# An antibody Fv against ferrous iron transport protein A

Ferrous iron transport protein A (FeoA) is a small protein of the bacterial Feo iron uptake system. The target here comes from Bacillota, and its sequence may represent one domain.

Target sequence: MPLTMVNVGEVNKIRKIGGNEETRRFLENLGFVAGSEVTVLSTIGGNVIVNIKDSRIAINQDMARHIMV

The binder is an antibody Fv, made of a heavy (HC) and a light (LC) variable domain.

Starting design: VH: QVQLVQSGAEVKKPGASVKVSCRASGYTSNNHALSWVRQAPGQGLEWMGWIIPAFGLTDYSQKLQGRVTMTTDTSTNTVYMELRTLQSDDTAVYYCARAYSERGPDGEWTGMHVWGQGTTVTVSS VL: DVVMTQSPLSLPVTLGQPASISCRSSQSLLYKDGYTYLNWFQQGPGQSPRRLIYKVSNRLSGVPDRFSGSGSGTDFTLKISRVEAEDVGVYYCMQSIGLTDTFGGGTKVEIK

Here is the predicted structure of the unmutated complex.
């Protein structure tokens, strides 16, 4: 399911990254790769704040829905 | 590699404000949180808050809420921390710091943590 | 607010000997995702701090393996298996649960 549908505070393992090549590269450069763990810390407005690879990162919901867990 | 370069030392009077800058070089992603931490002379580290520059998202320590503002200019890769209504106990070295992930030579992702050189702010009458 | 308490405040050590620093939190650092958010930082004299360890026991890139972290819940330990001259400085624990950070008061490591 997309990352936008997970519960806040749950750990999820990334299964795949969708979208076009530009989207995949953008998310990969932030550490969103298959097999990585991600935890949603907060959702506010159109943004998702996560912990991934022990850093706090924000992405918008359009990008977050491409992260399949 | 990634460097965080801060603005120079400041001397202020009580009641004034100070705005410290932190410019990132060698790394351009604004999606990672950037934290501000201060250290009074002879004291420990005190977390002030963070900003995620891509969206201007902030969270401030409860102690400083109402006196601190963090902003960004993404065109120059620069974050600003402004502390208002300065008192003598705001005398400290102010650091910016950023955690991020980097792909190593073997393709493995590794955690990295970078600190600026520090900015001394002195508040005296 | 999470309060972080370190001991000892000062730790004189002999070169080549082990050192151990304790950190205690006022509440559990186990987050509902199943991870414990306890970090260790090192600050050498006149230098900016650097993070050594995250999530209790994971060393950051470039941190020597003589540094190890352990603990759970509210009680944590940083160990240096054989202290070297470059290890002098102040060590801080820090909690990073959720969206906030809180530092401990620091432990000064000195060579005697």
């Amino acid at each position: 399911m997309p990352l936008t549908m997970v519960n806040v505070g749950e750990v999820n393992k990334i299964r795949k990254i969708g979208g076009n090549e530009e989207t995949r590269r953008f998310l990969e450069n932030l550490g969103f790769v298959a097999g990585s763990e991600v935890t949603v810390l907060s959702t506010i407005g159109g943004n998702v704040i996560v912990n991934i690879k022990d850093s706090r990162i924000a992405i918008n919901q359009d990008m977050a829905r491409h992260i399949m867990v | 590699q990634v460097q965080l370069v801060q603005s120079g030392a400041e001397v202020k009077k009580p009641g004034a404000s100070v705005k410290v800058s932190c410019r990132a070089s060698g790394y351009t992603s604004n999606n990672h949180a950037l934290s501000w931490v201060r250290q009074a002379p002879g004291q420990g580290l005190e977390w002030m808050g963070w900003i995620i520059p891509a969206f201007g998202l902030t969270d401030y320590s409860q102690k400083l809420q109402g006196r601190v503002t963090m902003t960004t200019d993404t065109s120059t890769n620069t974050v600003y921390m402004e502390l208002r209504t300065l008192q003598s106990d705001d005398t400290a070295v102010y650091y910016c710091a950023r955690a991020y992930s980097e792909r190593g030579p073997d393709g493995e992702w590794t955690g990295m943590h970078v600190w600026g050189q520090g900015t001394t702010v002195t508040v005296s009458s | 607010d999470v309060v972080m308490t370190q001991s000892p405040l000062s730790l004189p050590v002999t070169l080549g000997q082990p050192a151990s620093i304790s950190c205690r939190s006022s509440q559990s650092l186990l987050y509902k995702d199943g991870y414990t958010y306890l970090n260790w930082f090192q600050q050498g004299p006149g230098q900016s701090p650097r993070r050594l360890i995250y999530k209790v026991s994971n060393r950051l890139s470039g941190v020597p393996d003589r540094f190890s972290g352990s603990g759970s819940g509210t009680d944590f330990t940083l160990k240096i298996s054989r202290v070297e001259a470059e290890d002098v400085g102040v060590y801080y624990c820090m909690q990073s649960i959720g969206l906030t950070d809180t530092f401990g008061g620091g432990t000064k490591v000195e060579i005697k």

The site spans the target's strand from S55 to N60, neighbouring strand residues such as E37, L41 and I49, a helix around L30, and loops carrying G9, K53 and D54. Binder residues are marked HC or LC, and unmarked residues belong to the target. Numbering runs sequentially along each chain and follows no antibody scheme.

All structures and binding effects described here are inferred by computation, not observed in experiments. Each step makes an edit to the running best and is compared with it.

## CDR-L1 and CDR-H3

The first step, LC K32R in CDR-L1, is predicted to be harmless. The lysine rests against the target's G9 and hydrogen-bonds to the backbone of V8. Arginine keeps the positive charge and the G9 contact but gives up the bond, which therefore seems to matter little. The starting design remains the running best.

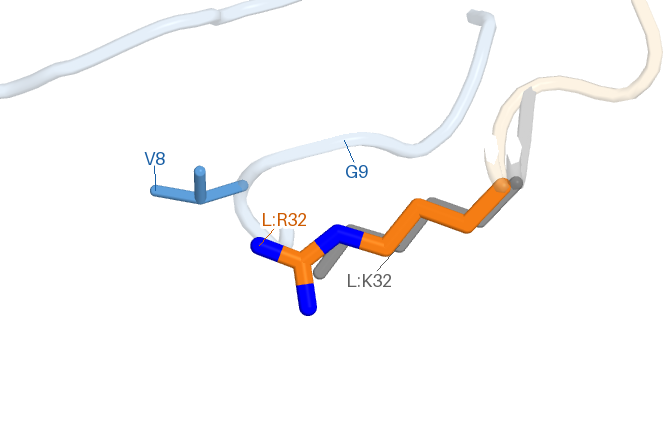
LC K32R beside target V8 and G9, with the old side chain in gray, the new one in orange and the target's residues in blue. Dashes in these pictures mark polar contacts in a single prediction; the description keeps to bonds found in a majority of the models.

HC A99P, at the base of CDR-H3, is predicted to boost binding and becomes the running best. Proline lies against S55 just as alanine does. Elsewhere LC Y31 reaches L41, while HC S101 stops leaning on K53 and HC W109 leaves E28 and N29. These shifts do not clearly explain the gain. Proline's ring restricts the backbone, so it may help hold the long loop in a suitable shape.

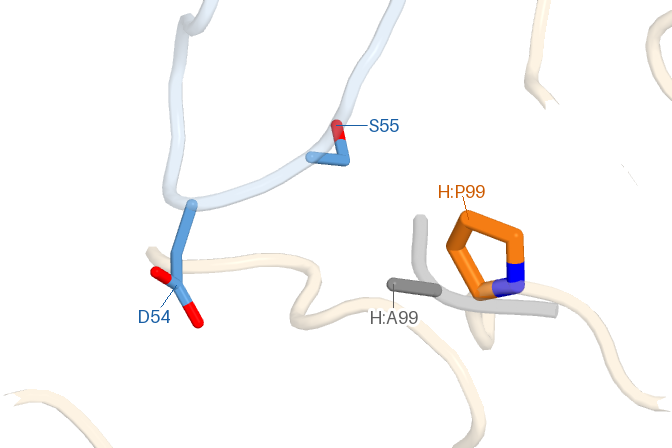
HC A99P with target D54 and S55.

Further along CDR-H3, HC T110R leaves predicted binding about the same. Threonine touches D54 and forms a hydrogen bond between its own backbone and that of K53. Arginine makes no lasting contact with the target, despite the chance of pairing with the acidic D54. The threonine's contacts appear dispensable, and the edit is not kept.

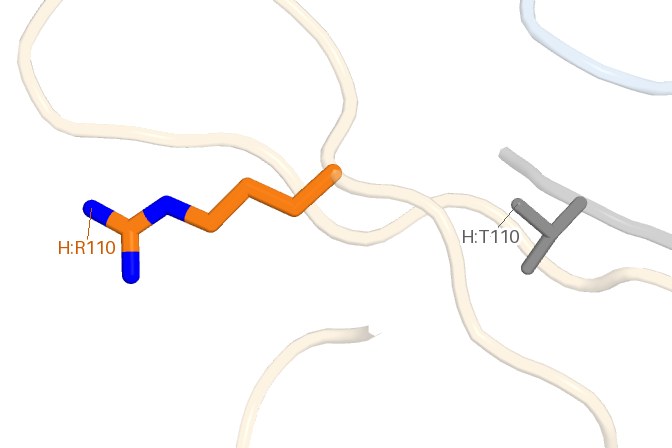
HC T110R, with the old binder overlaid on the new pose and no target residue near enough to be drawn.

HC W109Y is predicted to be harmless and is likewise set aside. Tryptophan covers G31 and K53, whereas the smaller tyrosine reaches only K53. Either ring can lie along a lysine's hydrocarbon stem, which may be enough at this part of CDR-H3.

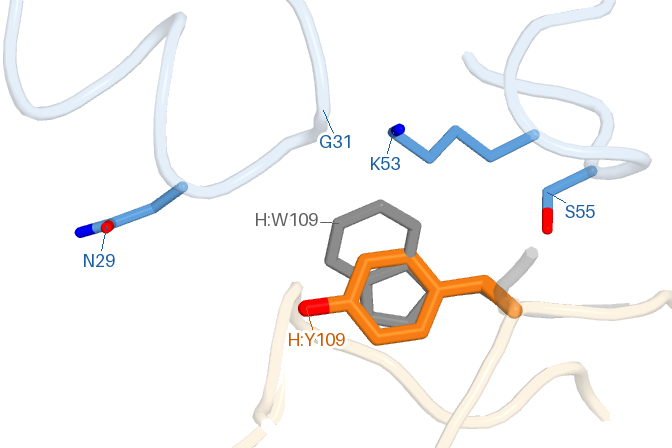
HC W109Y among target N29, G31, K53 and S55.

## CDR-L3, CDR-H2 and the light-chain framework

In CDR-L3, LC G98S is predicted to diminish binding sharply, and the glycine stays. Both residues hydrogen-bond to R56 through the backbone. With serine, however, LC T100 loses its own backbone bond to R56 and HC W109 leaves K53, although HC H32 gains a bond to S55. Glycine allows backbone angles that other residues resist, so even a small side chain may strain the loop that surrounds the arginine.

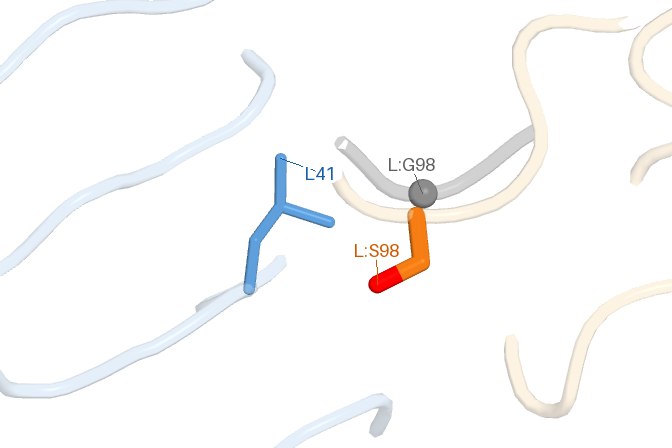
LC G98S near target L41.

The next step, HC F55Y in CDR-H2, has little predicted effect. Both rings lie across N47, A58, I59 and N60, and tyrosine adds a hydrogen bond to the backbone of N60. HC W50 also meets R56, while LC Y31 loses L41. A new bond at an exposed edge may merely replace one made to water. The running best keeps phenylalanine.

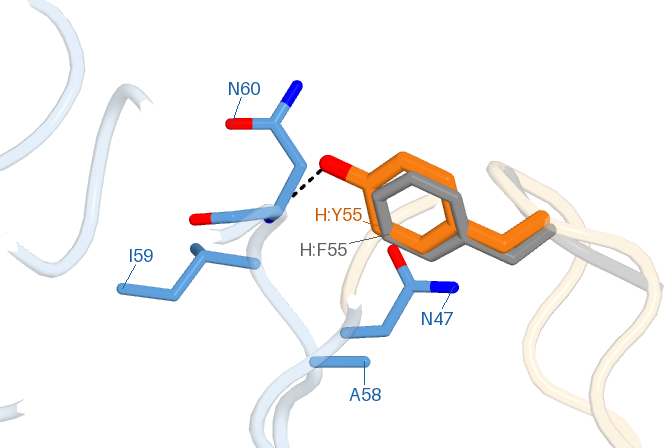
HC F55Y against target N47, A58, I59 and N60.

LC Y54S, a framework edit, is predicted to be harmful and is dropped. Tyrosine presses against the target's D54, and serine replaces that contact with a hydrogen bond to the same residue. A hydroxyl is a natural partner for a carboxylate, yet the bond apparently fails to repay the loss of a large side chain's surface.

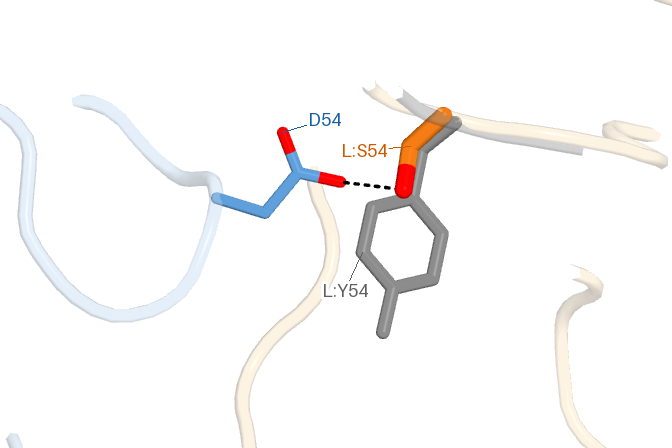
LC Y54S beside target D54.

Back in CDR-L3, LC L99I is predicted to diminish binding, so leucine is retained. Both isomers touch L41, and the edit even brings HC H32 into a hydrogen bond with S55 and HC P105 against N29. The contacts do not account for the decline. Isoleucine branches closer to the backbone and may fit this loop or hydrophobic patch less well.

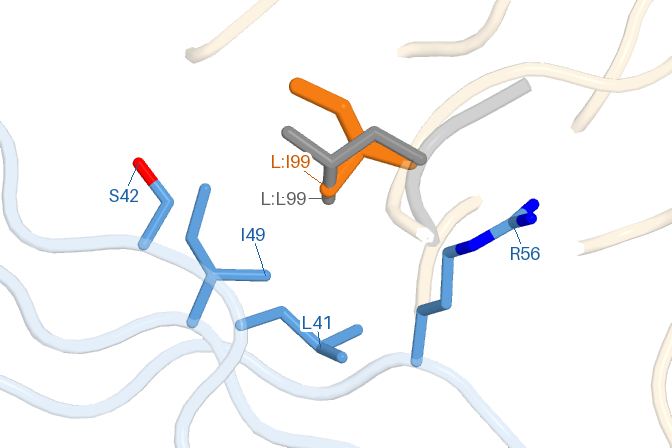
LC L99I with target L41, S42, I49 and R56.

## The light chain facing G9, R56 and D54

LC Y31G is predicted to be harmful and is not carried forward. The CDR-L1 tyrosine spans G9 and L41, whereas glycine holds no stable contact. LC D33 also stops resting against T39, though HC P105 meets N29. A target glycine leaves its backbone open to a flat ring, and removing that ring probably uncovers both it and the nearby leucine.

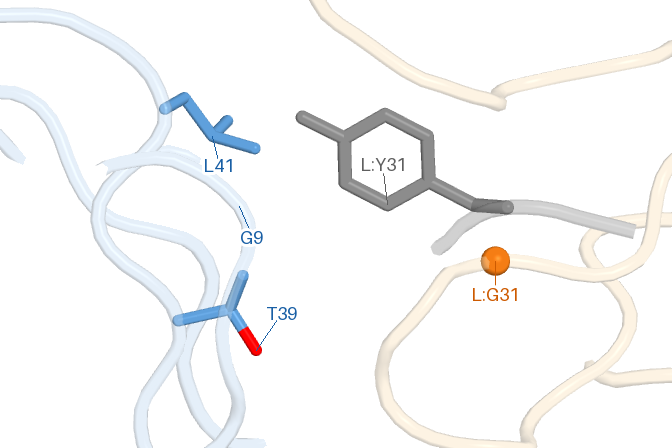
LC Y31G with target G9, T39 and L41.

LC D101N in CDR-L3 is predicted to diminish binding greatly, and the aspartate stays. It forms a salt bridge with R56, while asparagine, similar in shape but neutral, fails to engage the target. The LC T100 backbone bond to R56 and the HC P99 contact with S55 also disappear, although HC W109 regains N29. An arginine enclosed by the binder plausibly needs an opposite charge to offset its loss of water.

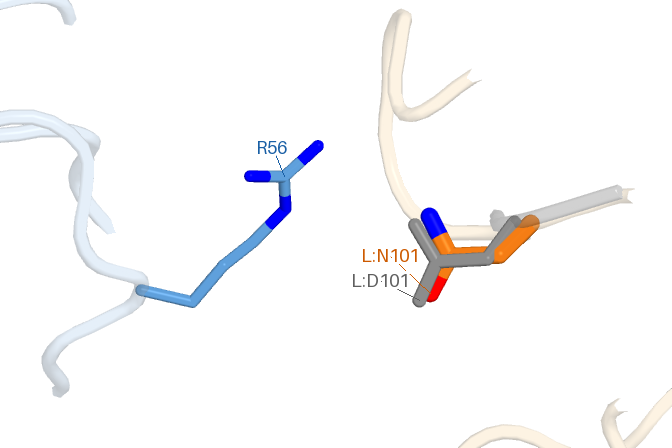
LC D101N beside target R56.

Returning to the framework, LC Y54L is predicted to be harmless. Leucine sits against D54 as tyrosine does, though HC P99 loses touch with S55. Taken with the serine result, this suggests that the position needs bulk against D54, with neither a ring nor a hydroxyl required. The running best is unchanged.

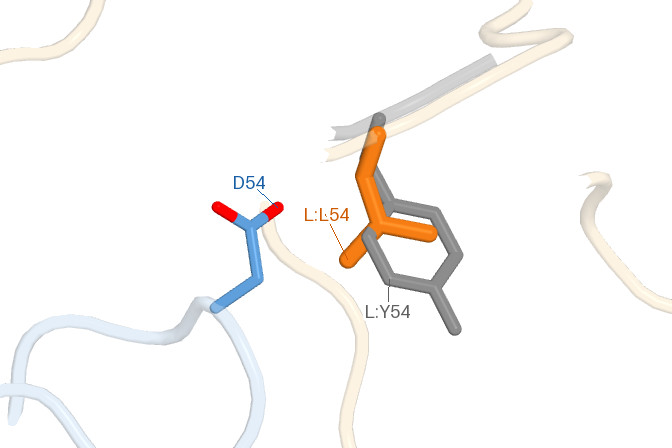
LC Y54L beside target D54.

## The heavy chain along K53 to A58

For HC I52S in CDR-H2, the prediction is strongly harmful, and isoleucine is retained. It rests on A58, which serine only grazes. Its neighbours lose contacts too, HC F55 with N47 and HC L57 with I49. New contacts, from HC W50 to I49, HC P105 to N29 and the HC D106 backbone to K53, do not compensate. The isoleucine seems to support a hydrophobic cluster that a small polar residue cannot hold together.

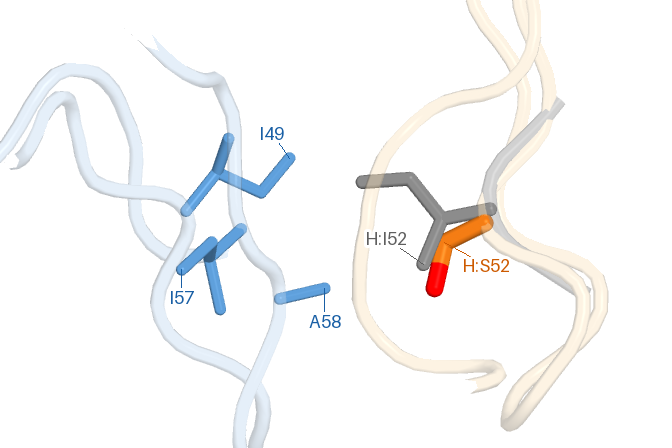
HC I52S with target I49, I57 and A58.

HC A33L in CDR-H1 is predicted to be helpful and becomes the running best. The backbone hydrogen bond with R56 persists, and leucine adds side-chain contact with that arginine. Both HC I52 and LC L99 now reach I49, suggesting a better-filled hydrophobic centre. HC W109 loses K53 and LC T100 loses its bond to R56, so those same losses are unlikely on their own to explain the serine result at LC position 98.

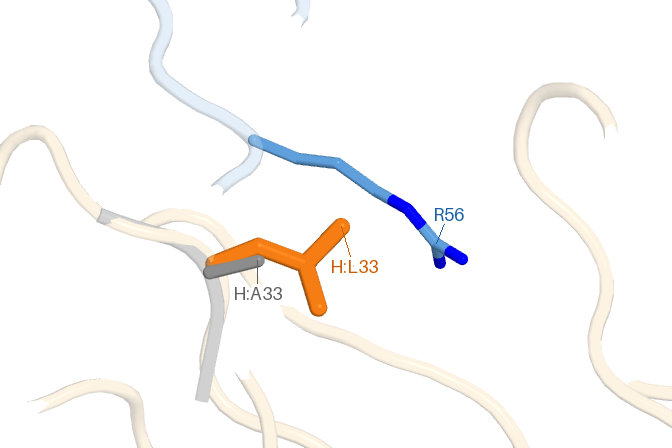
HC A33L against target R56.

In CDR-H3, HC G111L is predicted to boost binding and is carried forward as well. Glycine's backbone hydrogen bond with D54 gives way to leucine's contact with the same residue. HC S101 now lies against K53 and makes hydrogen bonds involving the backbone with K53 and S55. Meanwhile LC D33 leaves T39, and LC R51 loses its salt bridge to D54. The benefit may come from added surface against D54, from the reseated loop, or from both.

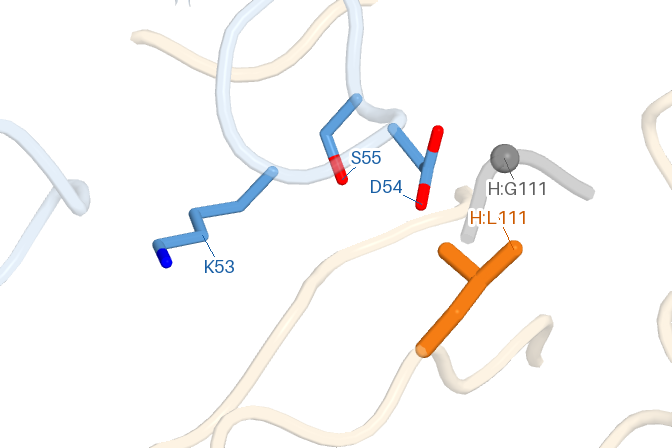
HC G111L near target K53, D54 and S55, with the old binder overlaid on the new pose.

## Around N47, V33, I49 and N51

HC F55V is predicted to be harmless but is not adopted. Valine keeps the phenylalanine's contacts with N47 and A58 and gives up I59 and N60, while HC L57 picks up I44. As tyrosine was also tolerated, this CDR-H2 position appears to accept hydrophobic groups of quite different sizes.

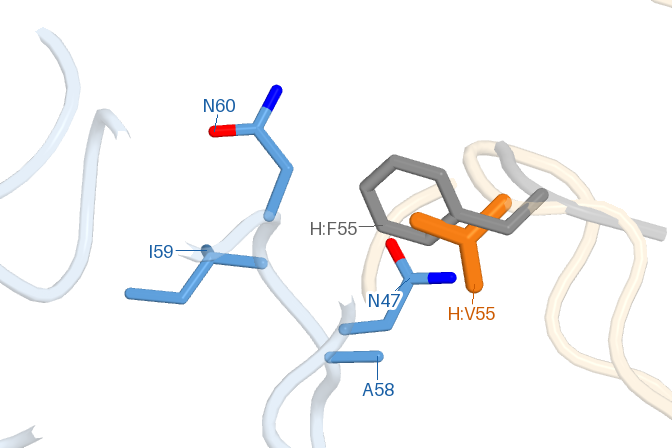
HC F55V with target N47, A58, I59 and N60.

Predicted binding hardly moves with HC R103K. The CDR-H3 arginine only brushes V33, and lysine has no persistent contact. Exchanging one positive side chain for another at the margin would be expected to change little, and the arginine stays.

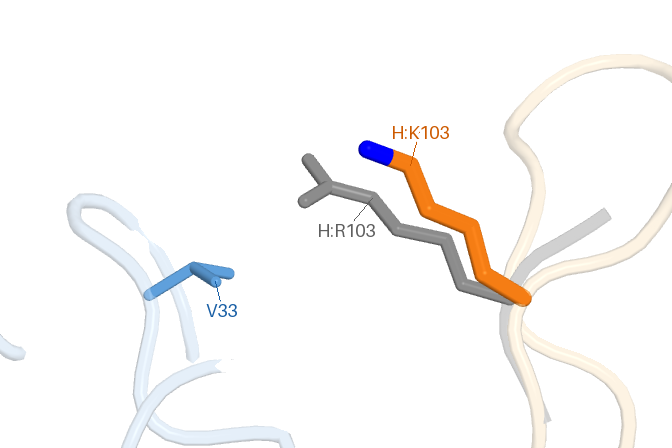
HC R103K near target V33.

HC W50Y in CDR-H2 is also predicted to be harmless. Either ring makes only glancing contact with I49, so tryptophan's extra size seems to contribute little. HC S101 gains a hydrogen bond to S55 without evident benefit, and the running best keeps tryptophan.

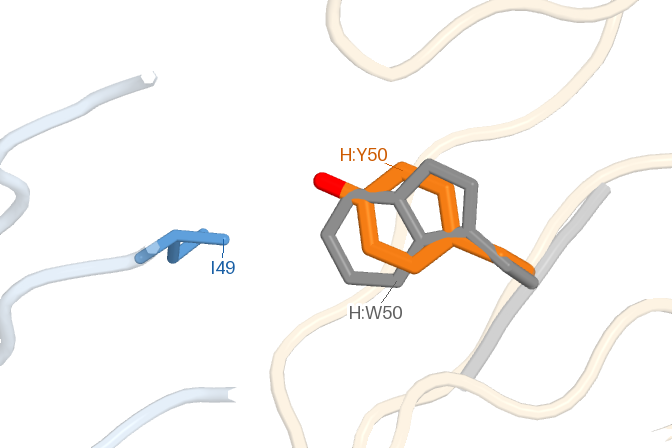
HC W50Y near target I49.

LC Y37Q in CDR-L1 is predicted to be neutral. Tyrosine hydrogen-bonds to N51, which glutamine scarcely reaches, while LC D33 recovers its hydrogen bond to T39. One polar contact may simply offset the other, and the edit is not kept.

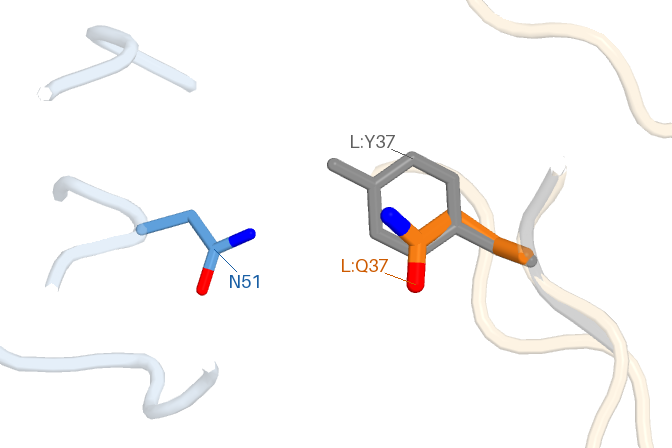
LC Y37Q near target N51.

## The interface as a whole

The overall best design carries HC A99P, HC A33L and HC G111L. It is predicted to bind far better than the starting design, and its interface is modelled with confidence.

Final design: VH: QVQLVQSGAEVKKPGASVKVSCRASGYTSNNHLLSWVRQAPGQGLEWMGWIIPAFGLTDYSQKLQGRVTMTTDTSTNTVYMELRTLQSDDTAVYYCARPYSERGPDGEWTLMHVWGQGTTVTVSS VL: DVVMTQSPLSLPVTLGQPASISCRSSQSLLYKDGYTYLNWFQQGPGQSPRRLIYKVSNRLSGVPDRFSGSGSGTDFTLKISRVEAEDVGVYYCMQSIGLTDTFGGGTKVEIK

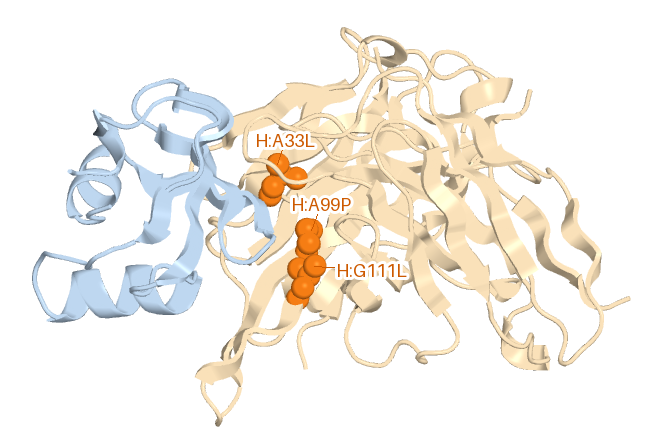
The whole final complex, with the target in pale blue, the binder in pale orange and the side chains that differ from the start as orange spheres.

The predictions favor a binder organized around the target's R56. They favor a negative charge at LC 101 to pair with it, glycine at LC 98 in the adjoining loop, and leucine at HC 33 to lie along it. The backbones of HC N31 and HC L33 hydrogen-bond to the target strand at A58 and R56.

Beside this centre, the favored side chains are hydrophobic: isoleucine at HC 52 over I49 and A58, leucine at LC 99 against L41 and I49, and tyrosine at LC 31 across G9 and L41. Around D54, the predictions favor bulk, with tyrosine or leucine at LC 54 and leucine at HC 111, while LC K55 supplies a salt bridge in the final model. Proline is preferred to alanine at HC 99. The substitutions tried at HC 50, 55, 103, 109 and 110 and at LC 32 and 37 make little predicted difference.

The changes to avoid, by these predictions, are neutralizing LC D101, giving LC G98 a side chain, moving the branch of LC L99, and shrinking HC I52, LC Y31 or LC Y54 to serine or glycine. On this surface, the models favor preserved charge pairing at R56 and close-fitting side chains over simply adding hydrogen bonds.